Replacements in an antibody Fv against a HIT domain protein

The starting design is an antibody Fv that sits against loops and a short helical stretch near the N-terminus of a HIT domain-containing protein from the Parcubacteria group. Nothing here is measured: all structures and binding effects are computational predictions.

Target: MKDCIFCKIIAGEVPSEKAHHEDERIVSFPDAHPVQPGHTLVVPAKHYQWFWELPDDLANDLFKVARTLARSLKEKTGADYIQLSIVGKDVPHVHLHLIPRFTKDNPPAV

Starting design: VH: QVQLVQSGAEVKKPGSSVKVSCKASGGTIVRYAIHWVRQAPGQGLEWIGRIVAIYDDINYNQKFKGRATITADKSTSTAYMELSSLRSEDTAVYYCARFKYYKDSIEEYWGQGTLVTVSS VL: QIQLTQSPSSLSASVGDRVTITCSASSSVSYLYWYQQKPGKAPKAWIYYTNKLQSGVPSRFSGSGSGTDYTLTISSLQPEDFATYYCQQYSNSLYTFGGGTKVEIK

In silico complex, binder last:
Amino acid sequence: MKDCIFCKIIAGEVPSEKAHHEDERIVSFPDAHPVQPGHTLVVPAKHYQWFWELPDDLANDLFKVARTLARSLKEKTGADYIQLSIVGKDVPHVHLHLIPRFTKDNPPAV
Amino acid sequence: QVQLVQSGAEVKKPGSSVKVSCKASGGTIVRYAIHWVRQAPGQGLEWIGRIVAIYDDINYNQKFKGRATITADKSTSTAYMELSSLRSEDTAVYYCARFKYYKDSIEEYWGQGTLVTVSS
Amino acid sequence: QIQLTQSPSSLSASVGDRVTITCSASSSVSYLYWYQQKPGKAPKAWIYYTNKLQSGVPSRFSGSGSGTDYTLTISSLQPEDFATYYCQQYSNSLYTFGGGTKVEIK
């Protein structure tokens, strides 16, 4: 999508950190403004605005990649747990947040 | 390892068209910006245009608007550049390239080039 | 569409000389890059983000500039630096190469 920053990052036209995961449909990269060290985004390469608009097979594979990356991220950072969030208000392109969390953290209540 | 493999050299008559292909192996072109660049003998580099196939976004150098057509086939991971109404000035090596800009480097892959010769 | 003008179009210099190549843009650019090309070969990215050296590029190369005026400098020219150097920019997914500067030894 022409006006989407994530589409441009994925296409290689806007500079990014190297990907943690990269295939034809799913790319992960660090959040530019991390909440915690290791804050990672898992993103479909094709532009979808809302997570409920994802085709079923892509949605399932996004979750599989997120789980694999979460296990690696927990080990690498020593986090107590990994937070998964889908927000979508700041960039209208589906992105799953993986955030390393420690017992001293106070994430927003649900 | 990503390789971009282009179609072979072509000899064309003025007024005809040429379509050059660029196929990725060991990787994909579908979600990346794929560029077409040419170089006439003894001349500099000239950007023709680029495509991002996954969201059908195509930009052309204004000089080539109306003559160049850039397309892609997502199922075969192949990009194409067609140039119509050929003239002798279009004799050049035509390259495809995939660039990925990182904060600390550029990852680049160039095709081997396709010589297109336009002569009467 | 932004135009890039390189100067000089060619130069001849001796091994050990300091060489400076300029690139002027018709309006301010977002990203400026330098490519090296040797005869019969595809271009290679050489300097990115104005002043960052691509991996494997010797430290005798440097880049500088801002806005519309940019330079590539070779502090002590070596025989392997014989090549043509191009500046390149893009903004809004529109790309431009400069006309090139051919560097000849001697």

Numbering is sequential along each chain, and HC and LC mark the binder's heavy and light chains. HC R31 forms a salt bridge with target E22, while HC R50, LC Y90, LC S93 and LC Y95 surround target E13. HC Y101 and HC K103 pair their backbones with the target loop from G12 to S16. Each mutant is made from, and compared with, the working design, meaning the best so far.

1. LC Y90→K is strongly disfavored by the calculation. The tyrosine lies against target E13 and hydrogen-bonds to its backbone. Lysine offers a complementary charge, but the mutant cannot be placed reliably, suggesting that charge is no substitute for the ring and hydroxyl.

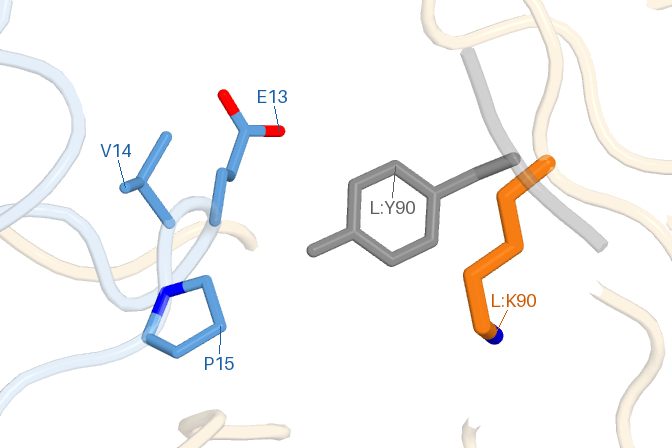
LC Y90→K beside target E13, V14 and P15, with the old side chain gray, the new one orange and the target blue. Each close-up shows one of several predicted models, with close polar atoms joined by dashes; the text counts only contacts that most of the models share.

2. HC T28→S is predicted to be harmless, with no gain, and is not kept. Serine retains both the contact and the hydrogen bond with target E24, so threonine's methyl group seems dispensable.

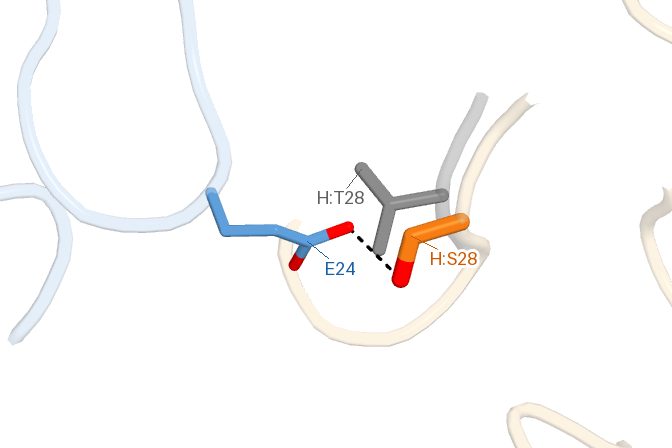
HC T28→S beside target E24.

3. With HC K103→N, computed binding is about level, and lysine stays. Asparagine gives up packing against target P15 and E17 but hydrogen-bonds to E17. The backbone bond to target S16 survives, which may explain the tolerance.

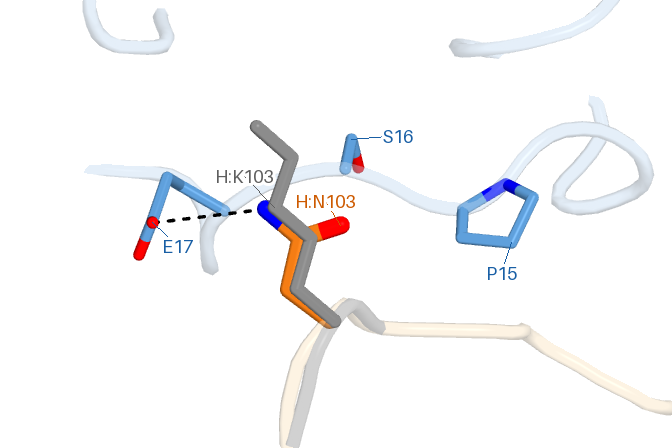
HC K103→N with target P15, S16 and E17.

4. HC Y101→W + HC Y102→R + LC Y90→H comes out far behind in the prediction. The three tyrosines cover target E13, P15, E17 and K18, and HC Y101 also pairs with the target backbone. The mutant has no dependable binding geometry, so the damage cannot be traced to one replacement.

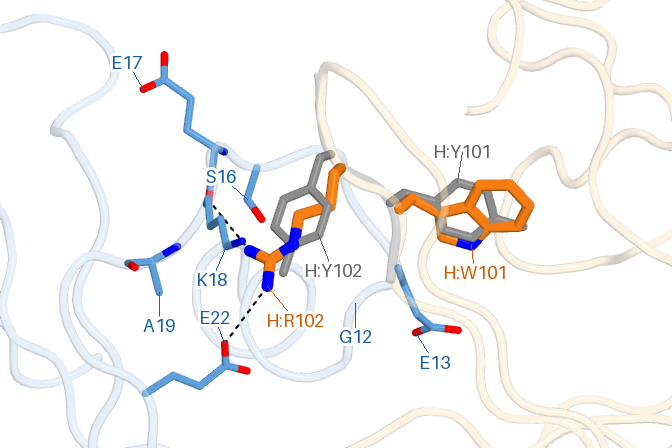
HC Y101→W and HC Y102→R near target G12, S16, K18 and E22.

5. HC R31→L + HC Y102→E + LC Y49→I is expected to hurt badly. No trustworthy pose emerges. Leucine cannot reproduce the arginine's salt bridge to target E22 or its hydrogen bonds to the I10 and D23 backbones. The rings against target P15, E17 and K18 also disappear, so several losses could contribute.

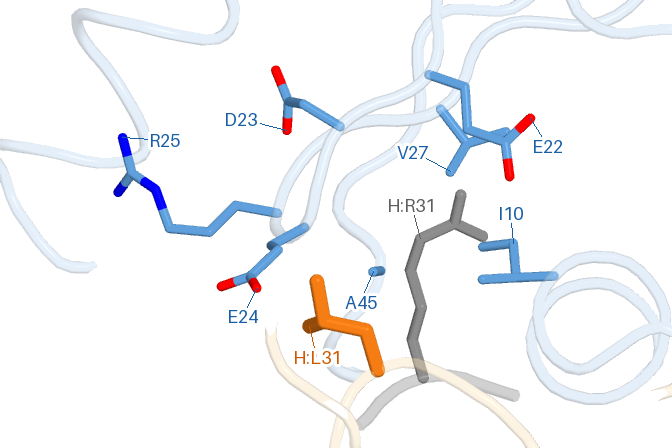
HC R31→L, laid onto the earlier design's pose, near target I10, E22, D23 and V27.

6. HC Y32→L + LC T50→N + LC Y95→M is favored by the calculation and becomes the working design. HC L32 trades a hydrogen bond to target E22 for nonpolar contact with A11, a natural partner for leucine. LC M95 drops the bond to target E13, while LC Y90 gains one, and LC position 50 makes no lasting contact before or after. Elsewhere, some packing on target M1, G12 and P15 is lost, and HC D57 nears the like-charged E13. The leucine may help, but no replacement is isolated.

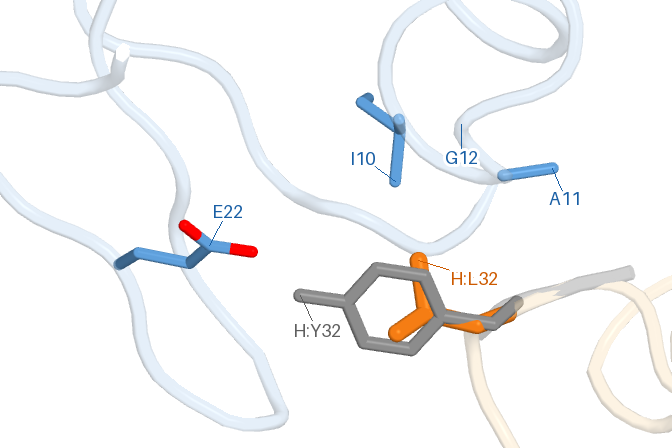
HC Y32→L with target I10, A11, G12 and E22.

7. Computed binding goes down sharply with HC R31→Y. Tyrosine rests against target A45 and K46, abandoning the E22 salt bridge and the bonds to the I10 and D23 backbones. New salt bridges elsewhere, to target E17 and K18, do not compensate. This site appears to need arginine's combination of charge and several hydrogen-bond donors.

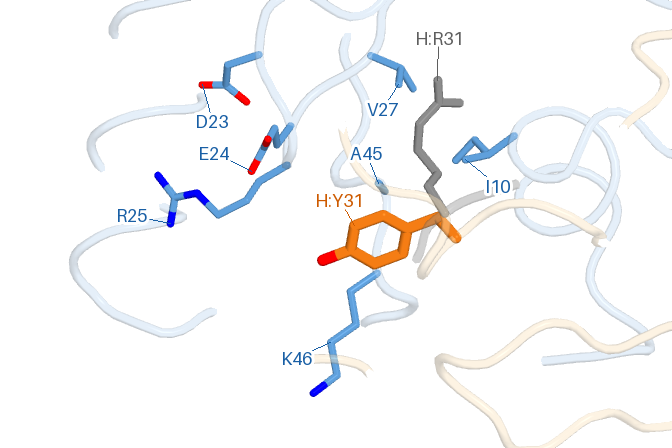
HC R31→Y among target I10, D23, A45 and K46.

8. The calculation heavily disfavors HC L32→K + HC F99→Y + HC S105→T. HC K32 keeps contact with target A11 and reaches E22 and the I10 backbone, but HC R31 loses its hold on I10 and V27. The other two positions only graze the target. Lysine may be competing with the neighboring arginine for the same partners.

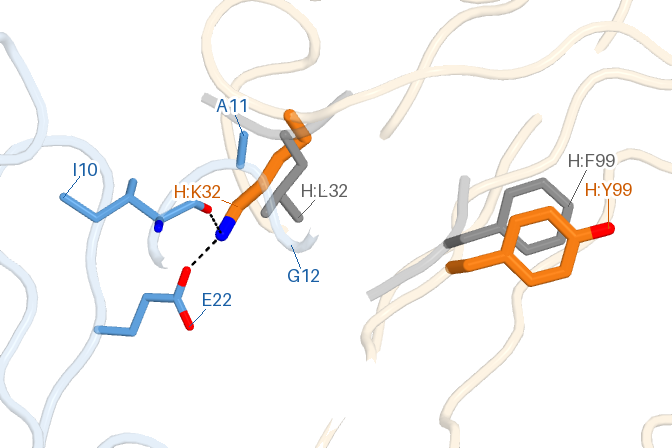
HC L32→K and HC F99→Y with target I10, A11, G12 and E22.

9. HC T28→S + HC F99→I comes out ahead in the prediction, and both replacements are carried forward. Serine holds target E24 as before, and isoleucine, like phenylalanine, only brushes G12. HC K100 regains contact with target G12, and LC S93 hydrogen-bonds to E13. Since serine alone is neutral in mutant 2, isoleucine is the likelier contributor, perhaps by letting its loop settle differently.

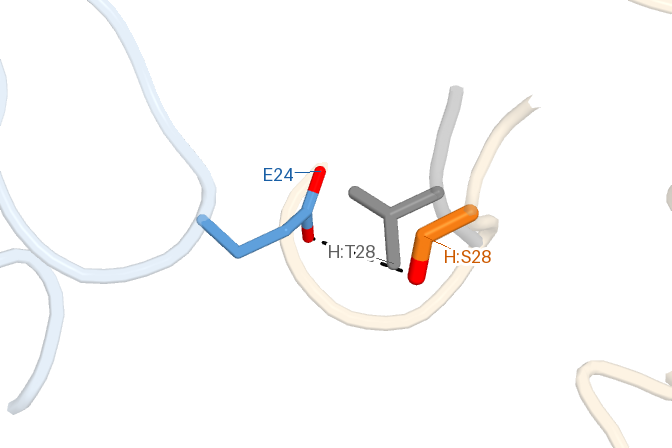
HC T28→S next to target E24.

10. HC K100→G + HC Y102→R sends computed binding far down. HC R102 takes over the salt bridge to target E22 from HC K100, but the tyrosine's packing on K18 goes, as does the backbone bond from HC Y101 to S16. Glycine may loosen the loop in a way that a relocated charge cannot repair.

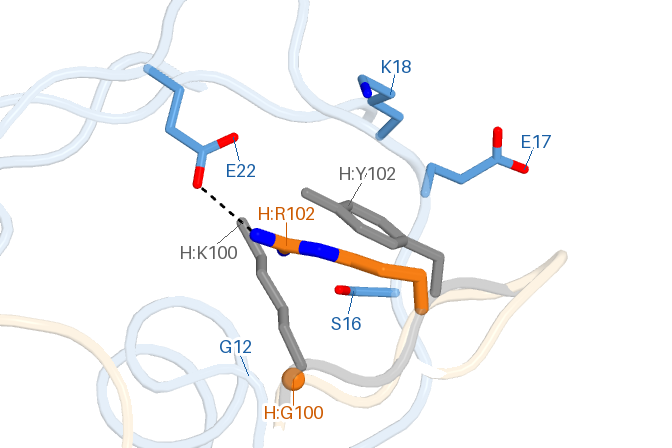
HC K100→G and HC Y102→R near target G12, S16, K18 and E22.

11. HC Y102→F leaves the prediction essentially unchanged and is not adopted. Phenylalanine still lies against target K18 and also touches E17, suggesting that the ring matters more than the hydroxyl.

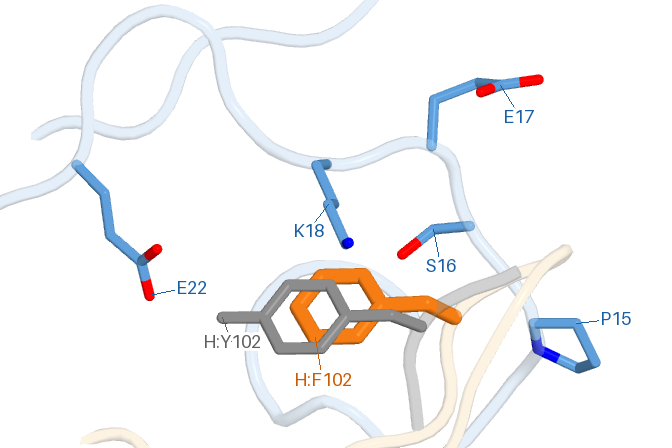
HC Y102→F beside target E17 and K18.

12. LC S93→Y is expected to hurt. Tyrosine packs against target K8 and E13 but forfeits serine's hydrogen bond to E13, and HC R31 loses contact with E24. The added bulk apparently does not repay those losses.

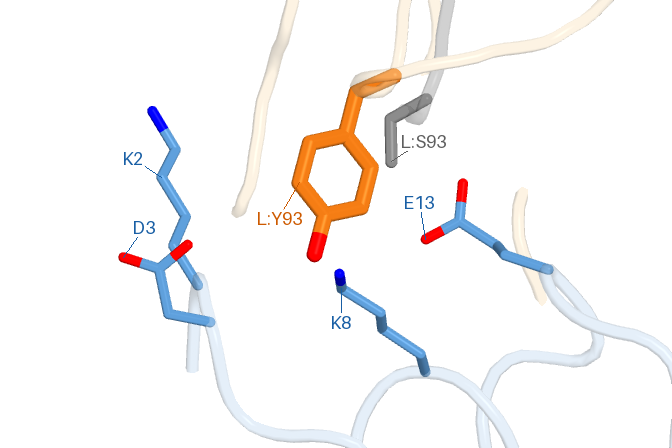
LC S93→Y with target K2, D3, K8 and E13.

13. HC Y55→F + HC D57→N + HC D104→M falls far behind in the prediction. Asparagine should relieve repulsion near target E13, but phenylalanine lacks the hydroxyl available for HC Y55's bond to the A45 backbone. Methionine removes a negative charge at the fringe of target K18. With no reliable model of the complex, the cause stays open.

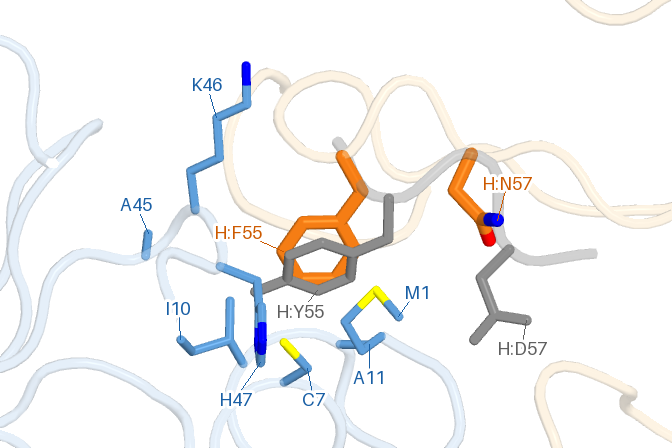
HC Y55→F and HC D57→N near target C7, A11 and A45.

14. HC K100→R is predicted to be helpful and enters the working design. Both residues form a salt bridge with target E22, but arginine's broad guanidinium group may meet the carboxylate better. HC Y101 gains contact with target V14. The improvement comes despite lost packing on target G12 and E24 and the loss of LC S93's bond to E13.

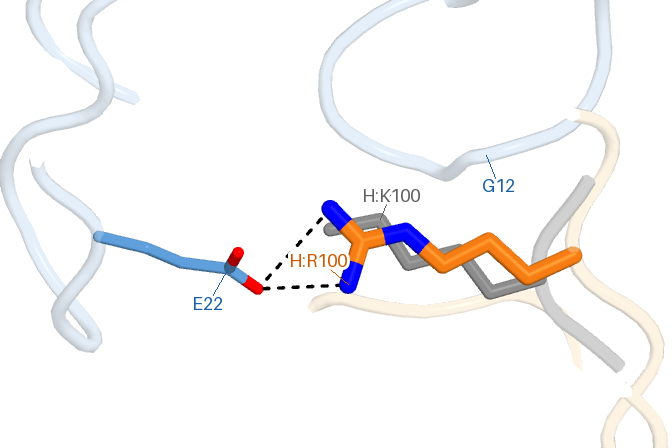
HC K100→R with target G12 and E22.

15. For HC I99→F + HC R100→K + HC K103→R, computed binding goes down steeply. The salt bridges to target E22 and E17 persist, but HC R103 no longer packs against P15 and S16, and HC Y101 leaves V14. Two of the replacements reverse changes adopted earlier, so HC R103 cannot be blamed alone.

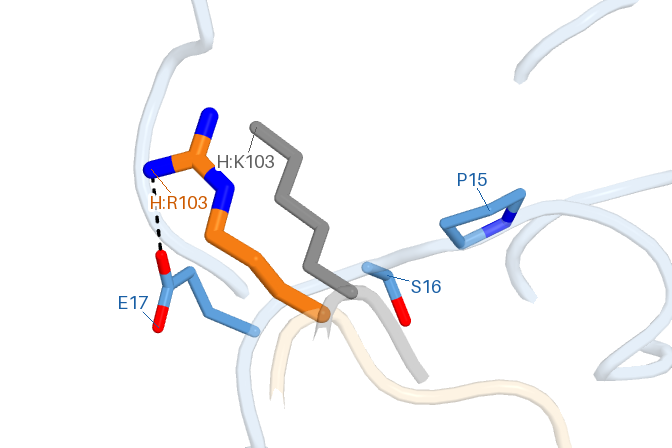
HC K103→R beside target P15, S16 and E17.

16. LC Y31→I + LC S93→R is disfavored by the calculation by a wide margin. The binder docks differently: LC position 31 moves from target P15 to K8, and LC R93 reaches G12 and E22 while sitting near the like-charged K18. Its new salt bridge to E22 thus belongs to another, apparently poorer, arrangement.

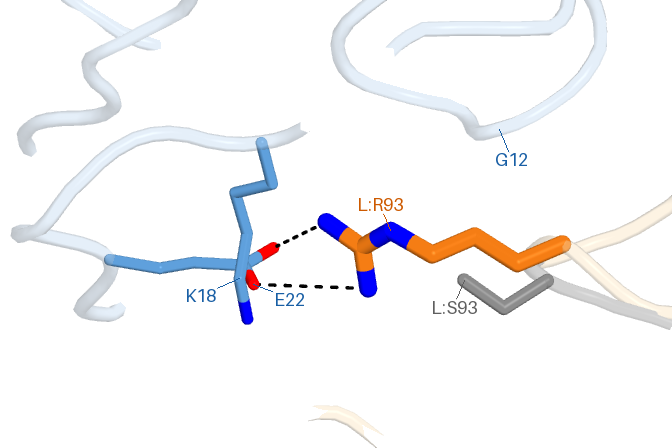
LC S93→R with target G12, K18 and E22, the old binder laid onto the new pose.

17. HC I99→Y + LC Y31→L + LC Y49→V comes out behind in the prediction. LC L31 still touches target P15, as HC Y101 now does, but the shorter LC V49 loses it. HC Y99 only skims target A11 and G12. Reduced aromatic packing from the LC onto the proline is plausible as a cause, as is the bulkier ring at HC position 99.

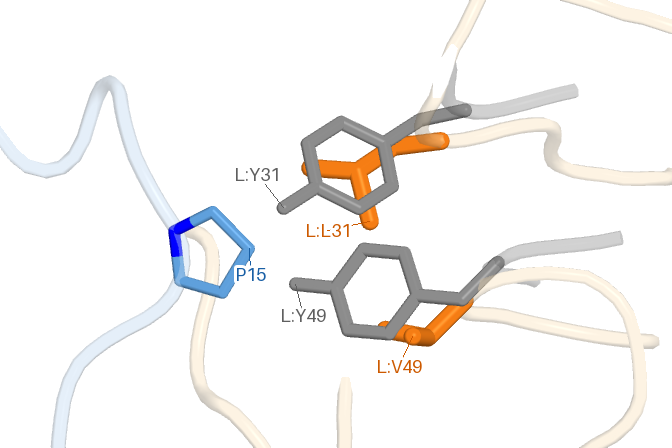
LC Y31→L and LC Y49→V around target P15.

The best design is mutant 14, which carries HC T28→S + HC Y32→L + HC F99→I + HC K100→R + LC T50→N + LC Y95→M. It comes out far ahead of the start in the prediction, with a confidently modelled interface.

Final design: VH: QVQLVQSGAEVKKPGSSVKVSCKASGGSIVRLAIHWVRQAPGQGLEWIGRIVAIYDDINYNQKFKGRATITADKSTSTAYMELSSLRSEDTAVYYCARIRYYKDSIEEYWGQGTLVTVSS VL: QIQLTQSPSSLSASVGDRVTITCSASSSVSYLYWYQQKPGKAPKAWIYYNNKLQSGVPSRFSGSGSGTDYTLTISSLQPEDFATYYCQQYSNSLMTFGGGTKVEIK

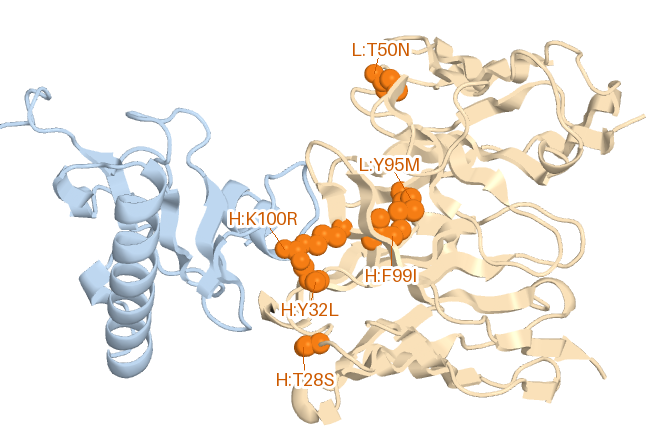
The final complex, with the target pale blue, the binder pale orange and side chains that differ from the start as orange spheres.

Against this target, the predictions favor arginines at HC 31 and HC 100, both engaging target E22, with HC R31 also bonding to the I10 backbone. They favor designs that hold target E13 with HC R50 and LC Y90, pair the backbones of HC Y101 and HC K103 with the G12 to S16 loop, and set LC Y31 and LC Y49 against P15. The preferred design also has a ring at HC 102 beside target K18, tyrosine at HC 55 by C7 and A45, and a small hydroxyl side chain at HC 28 for E24. Aliphatic residues at HC 32 and HC 99 appear suitable, although both arrive in combinations.

The calculations argue against replacing HC R31 or LC Y90 and against enlarging LC S93. Less certainly, they disfavor lysine at HC 32, glycine at HC 100 and aromatic residues at HC 99. An extra salt bridge is not expected to help when it displaces established contacts.